# A nanobody against the toxin RelE

The surface this nanobody covers on RelE, an addiction module toxin from Alphaproteobacteria, centres on a helix, with the toxin's N-terminal strand on one side and further strand and loop residues on the other. Every structure and binding effect described here is computed, and none has been measured.

Target sequence: MDKAPVHTVVATLAFQKRAKALGVSEAELNAIYDLYQSNPGFGKVEPRTGGLRKGRVAKAATGKSGGYRVFSFFADAANPVFLLWMIDKTDDDSLTGEQKNAFKAALAKLKKELRK

Starting nanobody: QVQLQESGGGLVQAGGSLRLSCKASGITYKIKGMTWYRQAPGKERELVALINSEGAIITVDSVKGRFTISRDNVQNTVYLEMNNLKPEDTAVYYCNAGLFGVRVNYWGQGTQVTVSS

Predicted starting complex, target first:
């Protein structure tokens, strides 16, 4: 029987504002935070973003169809997992090329600061 | 001492169903969330479904519509109802629990699910 530390999750202001704009309830947000606290590497790395992960989650049994895509960055176990953005699958399936480029630049800066 | 005990695994034919249970004991703090994970041979452990203290549920897309997580707050037990099982669902299924005010999560020993074609 193993114990594992609860991992630190940092939800950026942009993530929080985006979740609110999408109508994500506080209960759903807390479940997303619980998910990343226990599974900081959740999702697959998006190509050409410098390490941005896209996590696919279904909406709860609230009668909503589709799901959410949570965008995160997790360098390693010594660092927090950062929740950076969110989309509703019914609106979009992934980020635009412009958004990917912006995240690539932002992640390059973040990685440099984490190395300090 | 917190202990998590999974049960309900086994061998089943494709298209079949299983119901997994995870009972938490030794709980001195309120359960924050309970999660099912699975690990297939040669693959990384992956999240399957989570239910938190507010009853909010997260289910991964690969099992949406086939797996249902639920909990019994009185018995401190979480369930995973697995329907329309596929060979790809073959894995050891693990229960995980987090508690409010506790900086570690707890893992069970796992229960094997084998789906034959």

Residues are numbered sequentially along each chain, with no antibody numbering scheme. In the starting model, the binder's CDR2 lies across the helix, and its K32, in CDR1, forms a salt bridge with target D34. CDR3 pairs backbone to backbone with the target's N-terminal strand. Each step mutates the running best, initially this design, and is compared with it.

## CDR2 on the helix

Step 1 is N52S, in CDR2, and predicted affinity for the target is reduced. Binder N52 only grazes target A27, N30, A31 and D34, yet the serine variant cannot be placed with confidence. Such light contacts do not readily explain the loss.

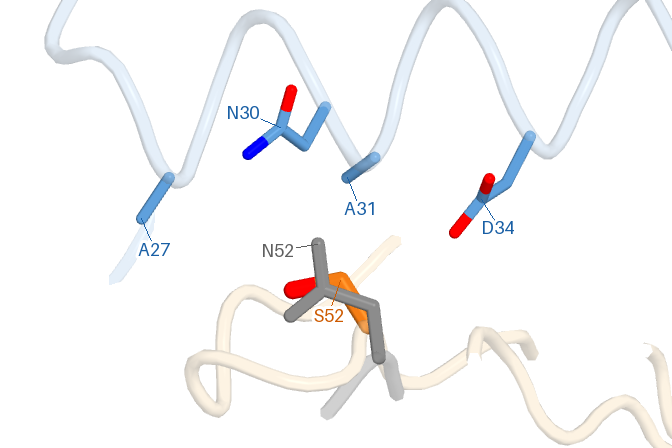
N52S beside target A27, N30, A31 and D34, with the old side chain gray, the new one orange and target residues blue. These views use one predicted model apiece and draw its polar contacts as dashes; the description keeps to bonds found in a majority of the models.

With I58V in step 2, the modelled association seems to deteriorate. Binder I58, also in CDR2, rests against a hydrophobic patch of target A31, I32, L35 and V57. Valine, one carbon smaller, yields no reliable complex, which suggests that the patch needs isoleucine's full reach.

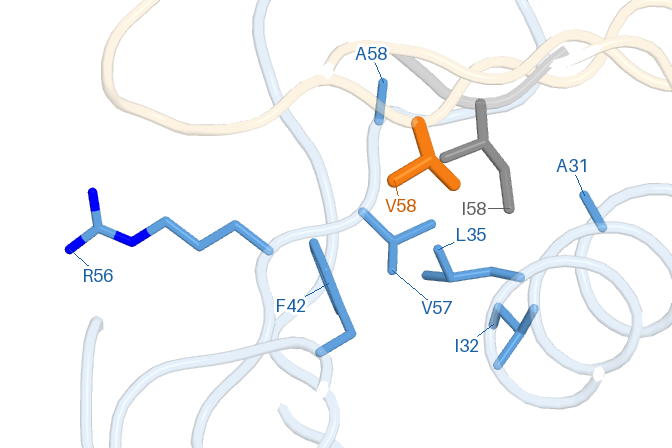
I58V with target A31, I32, L35, V57 and neighbouring residues.

Step 3 brings E54R, and the binder is expected to bind less avidly. Its CDR2 glutamate hydrogen-bonds to target N30, whereas the arginine variant finds no dependable pose. A long, positive side chain probably cannot replace the carboxylate as a partner for that amide.

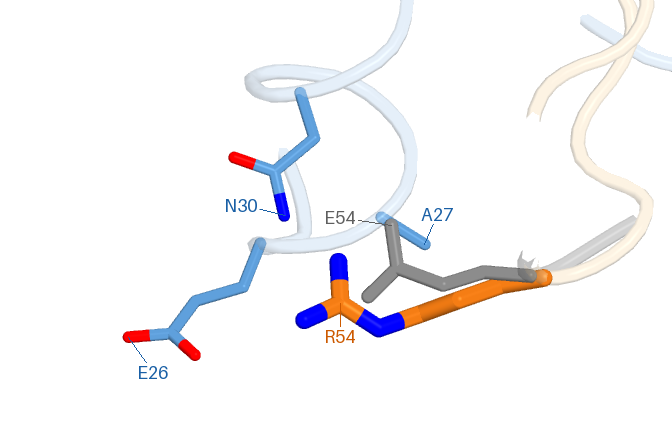
E54R laid onto the earlier pose, near target E26, A27 and N30.

Computed affinity after I58T, step 4, is reduced. Threonine both shortens the binder's side chain and brings a hydroxyl to the nonpolar patch around target L35. Either could explain why the complex becomes uncertain.

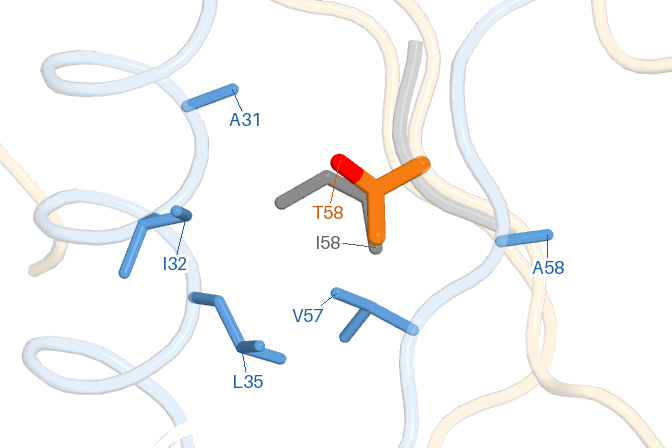
I58T laid onto the earlier pose, with target A31, I32, L35, V57 and A58.

## Strand contacts and the CDR2 loop

With N105R in step 5, the predicted association seems to hold. Binder N105, in CDR3, hydrogen-bonds to target S38 and, through its backbone, to target A4. Arginine keeps the backbone bond and lies against V6 and S38, while the binder's framework Y37 gains a hydrogen bond to S38. The exchange appears roughly even, and the mutation is not kept.

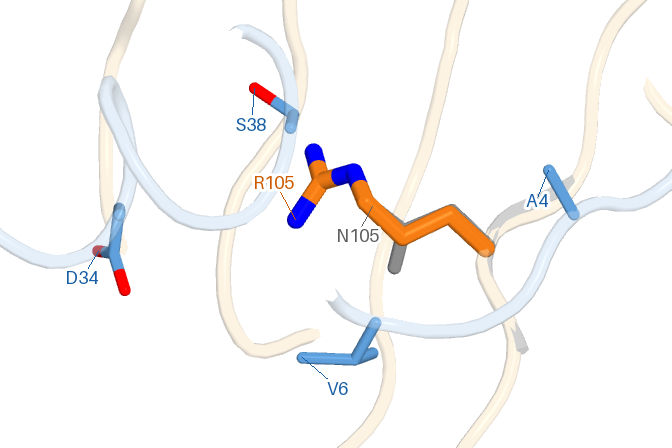
N105R with target A4, V6, D34 and S38.

After I57P, step 6, the binder may well bind less avidly, according to the prediction. Its I57 hardly reaches target A60, so little direct contact is at stake, but no trustworthy pose emerges. Proline restricts the backbone and removes its amide hydrogen, perhaps distorting CDR2 just beside binder I58.

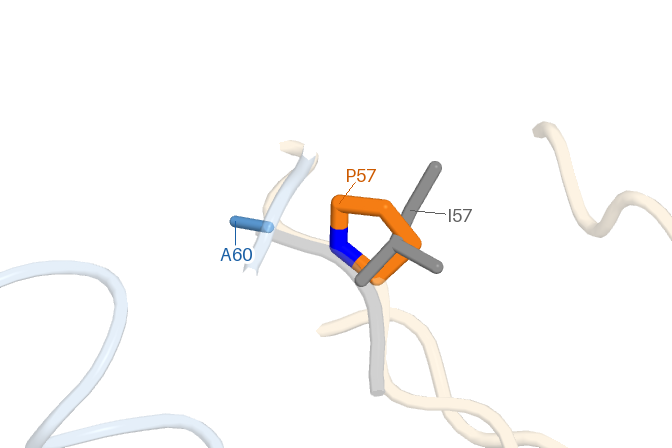
I57P near target A60.

Step 7, T59N, leaves predicted affinity essentially unchanged. This CDR2 position bonds backbone to backbone with target A58, which asparagine does as readily as threonine. Binder D61 gains contact with target R56 to no evident benefit, and threonine stays.

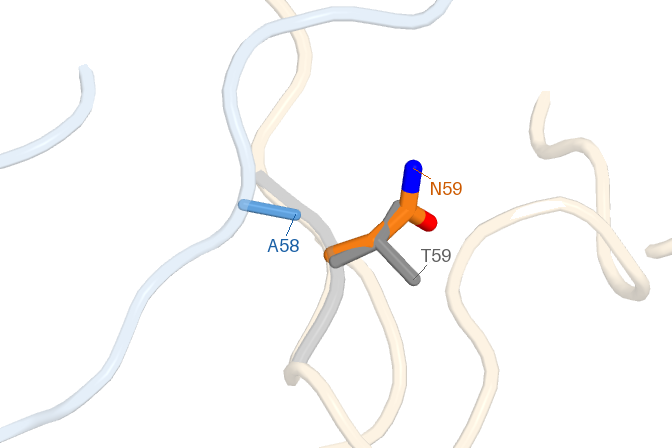
T59N beside target A58.

With N52K in step 8, the computed association seems to weaken. Lysine might in principle pair with target D34, but the variant has no well-defined pose. Since both a shorter and a longer residue fare worse, asparagine's particular shape may matter where the binder meets the helix.

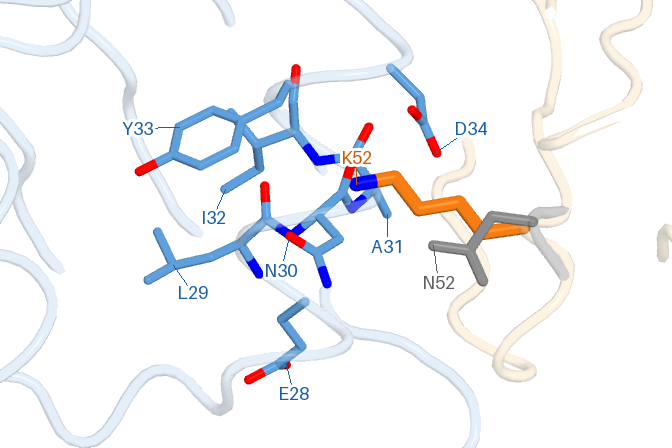
N52K laid onto the earlier pose, along target residues E28 to D34.

Step 9 tries E54K, and the binder is predicted to hold its target less avidly. Lysine, like arginine, leaves the placement unresolved. Both results are consistent with a need for the binder's glutamate opposite target N30. The starting design remains the running best.

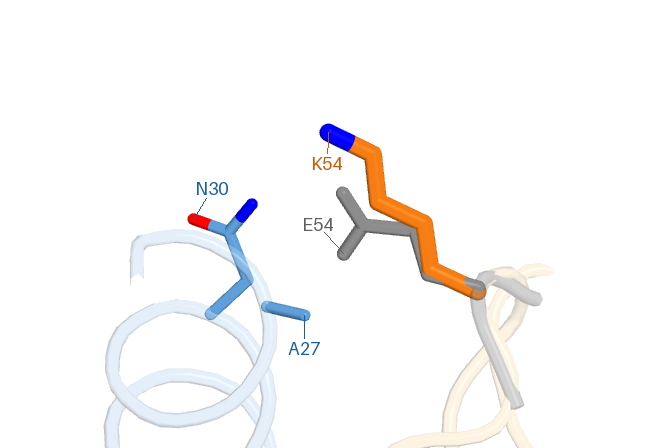
E54K laid onto the earlier pose, near target A27 and N30.

## CDR3 and the helix face

Predicted affinity after R103M, step 10, is improved. Binder R103, in CDR3, meets target V6 through a backbone hydrogen bond. Methionine preserves that bond and adds side-chain packing on the valine, a plausible benefit of an uncharged, hydrophobic residue. Elsewhere, binder V104 gains contact with target P5, and binder N52 hydrogen-bonds to the backbone of target A27. This variant becomes the running best.

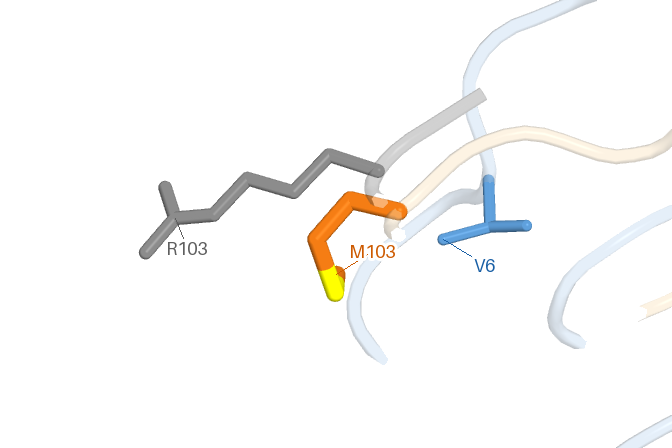
R103M beside target V6.

With N105M in step 11, the modelled association seems to deteriorate. The binder's asparagine bonds to the target's A4 backbone and to S38, but the methionine variant gives no credible complex. Losing a polar side chain may be costly here, even though methionine is favoured at nearby position 103.

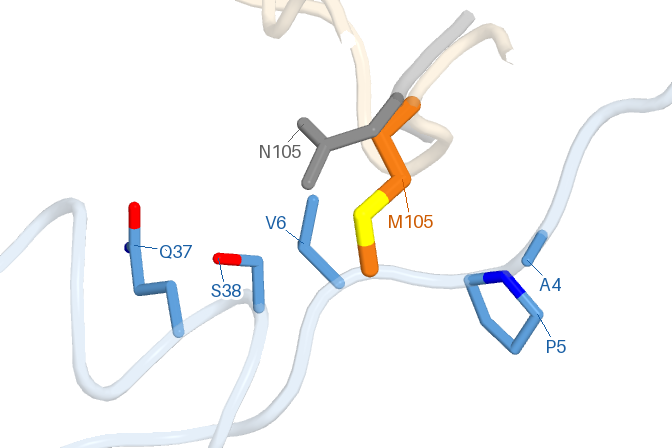
N105M with target A4, P5, V6, Q37 and S38.

After N52A, step 12, the binder is expected to bind far less avidly. Alanine cannot make the side-chain hydrogen bond that binder N52 now offers the backbone of target A27, and the pose becomes unreliable. Together with serine and lysine, this points to a preference for an amide of just this length.

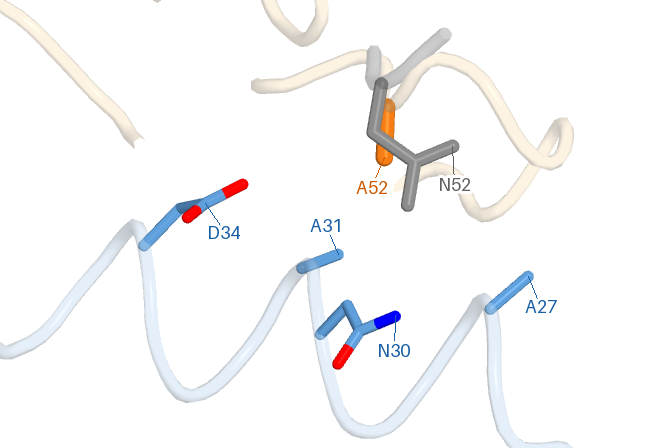
N52A laid onto the earlier pose, with target A27, N30, A31 and D34.

Step 13 is G33W, in CDR1, and computed affinity improves. The binder's glycine has no lasting contact with the target, whereas tryptophan lies against target V6, D34, Q37 and S38. Its broad ring apparently fills vacant space between helix and strand.

The neighbours adjust. Binder N52 trades its bond to target A27 for one to D34 and packs against A31. Binder Y37 gains a hydrogen bond to target S38 as binder N105 loses its own, and binder V104 leaves target P5. W33 joins M103 in the running best.

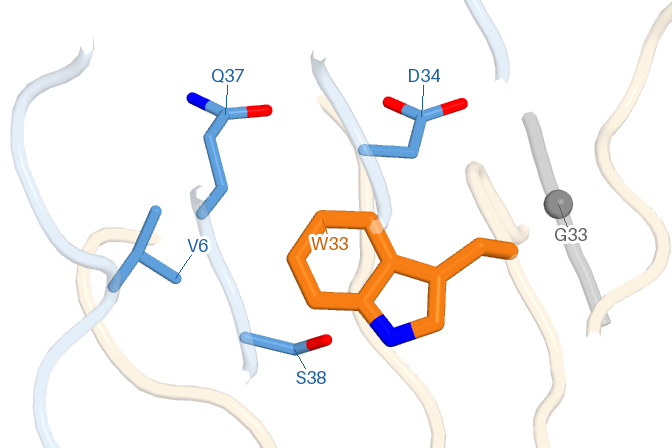
G33W with target V6, D34, Q37 and S38.

With I58N in step 14, the predicted association deteriorates sharply. A polar amide replaces the binder's hydrocarbon facing target A31, I32, L35 and V57, and no convincing pose remains. All the replacements tried here suggest that both size and hydrophobicity count.

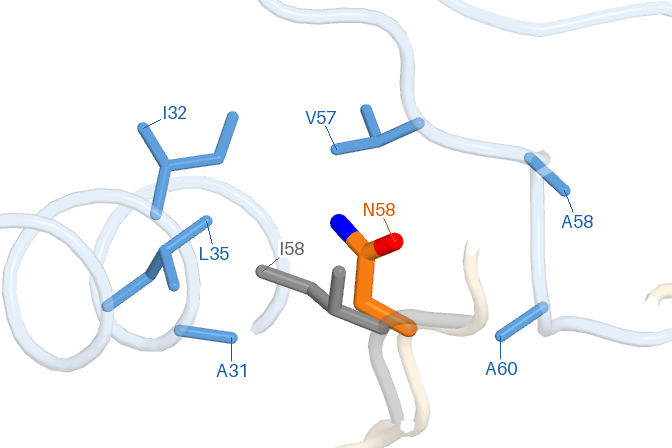
I58N laid onto the earlier pose, with target A31, I32, L35, V57, A58 and A60.

## Between the helix and the N-terminal strand

Step 15 introduces N105H, and the binder is predicted to bind far more avidly. In the running best, binder N105 hydrogen-bonds to the backbones of target A4 and P5. Histidine keeps both bonds and also packs against A4, V6 and S38, so its compact ring seems to supply polarity and close fit together. Binder Y37 shifts its hydrogen bond from target S38 to N39, and binder W33 loses contact with target V6. H105 is carried forward.

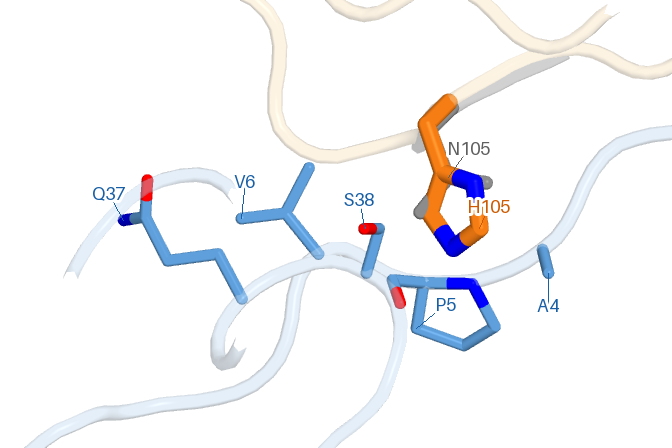
N105H with target A4, P5, V6, Q37 and S38.

Expected affinity after H105M, step 16, is reduced. Methionine retains the backbone bond to target A4 and the packing on A4, V6 and S38, but loses the hydrogen bond to P5. Binder W33 regains target V6, and binder Y37 returns from target N39 to S38. The comparison suggests that packing alone is insufficient at this position, so histidine stays.

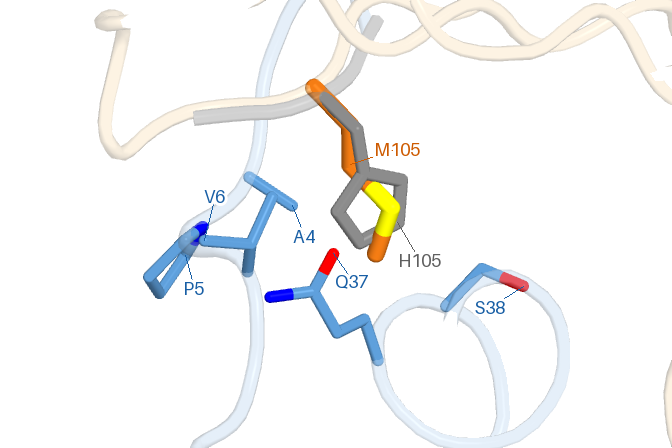
H105M with target A4, P5, V6, Q37 and S38.

With W33N in step 17, the modelled association seems to deteriorate greatly. Asparagine still touches target D34 but no longer covers Q37 or S38. Binder N52 loses its bond to D34, binder E54 loses its packing on target N30, and binder Y37 switches from target N39 to S38. The large ring probably both covers the helix and steadies neighbouring contacts.

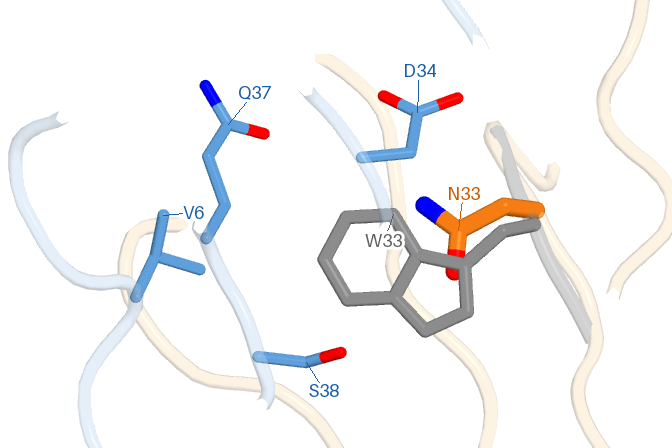
W33N with target V6, D34, Q37 and S38.

After T28D, step 18, the binder may well bind just as before, by prediction. Neither threonine nor aspartate at this CDR1 position makes a persistent contact with the target, so the added charge presumably has little to act on. The mutation is not kept.

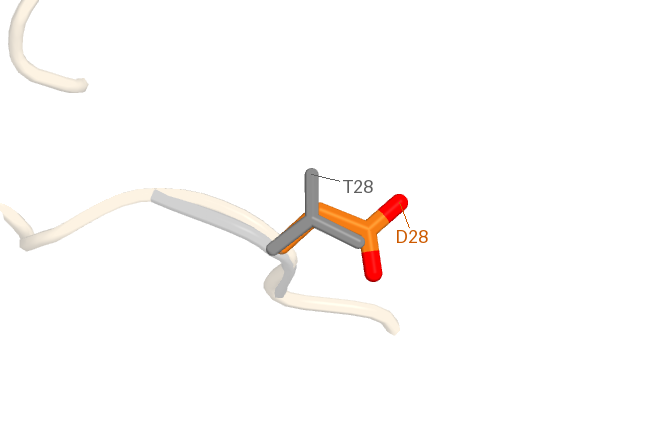
T28D, with no target residue close enough to be drawn.

## What the RelE surface asks of a binder

The best design overall carries G33W, R103M and N105H. Its modelled interface is confident, and it is predicted to bind far better than the starting nanobody.

Final nanobody: QVQLQESGGGLVQAGGSLRLSCKASGITYKIKWMTWYRQAPGKERELVALINSEGAIITVDSVKGRFTISRDNVQNTVYLEMNNLKPEDTAVYYCNAGLFGVMVHYWGQGTQVTVSS

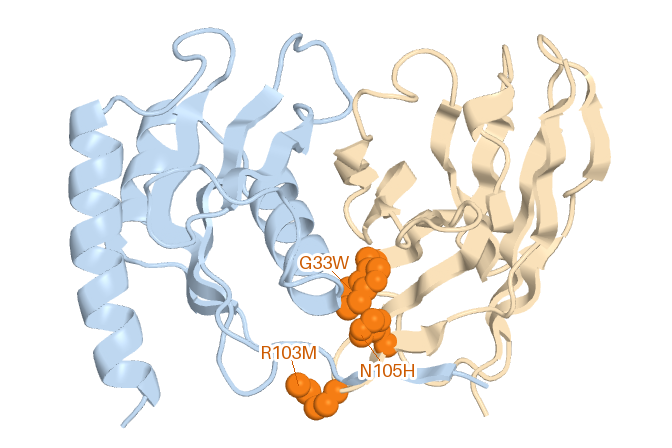
The final complex, with the target pale blue, the binder pale orange and the side chains that differ from the start as orange spheres.

Along the helix, the predictions favour isoleucine at binder position 58, against target A31, I32, L35 and V57, with binder L47 and L50 also covering L35. They favour precise polar partners beside this patch: binder N52 for target D34 and binder E54 for target N30. The binder's K32 salt bridge to D34 is present in both the starting and final models, though no step tests it.

Toward the N-terminal strand, the predictions favour a large aromatic residue at binder position 33, over target D34, Q37 and S38. At binder position 105 they favour histidine, which packs while hydrogen-bonding to the backbone of target P5. Methionine is preferred to arginine at binder position 103, although its packing on target V6 does not persist in the final model. Backbone bonds from binder residues 103, 105 and 107 to target V6, A4 and D2 align this edge of the interface.

The binder changes to avoid, on these predictions, are smaller or polar residues at 58, replacement of N52, positive charge at 54, proline at 57, a small side chain at 33 and methionine at 105. Binder positions 28 and 59 tolerate the substitutions tried but gain nothing from them.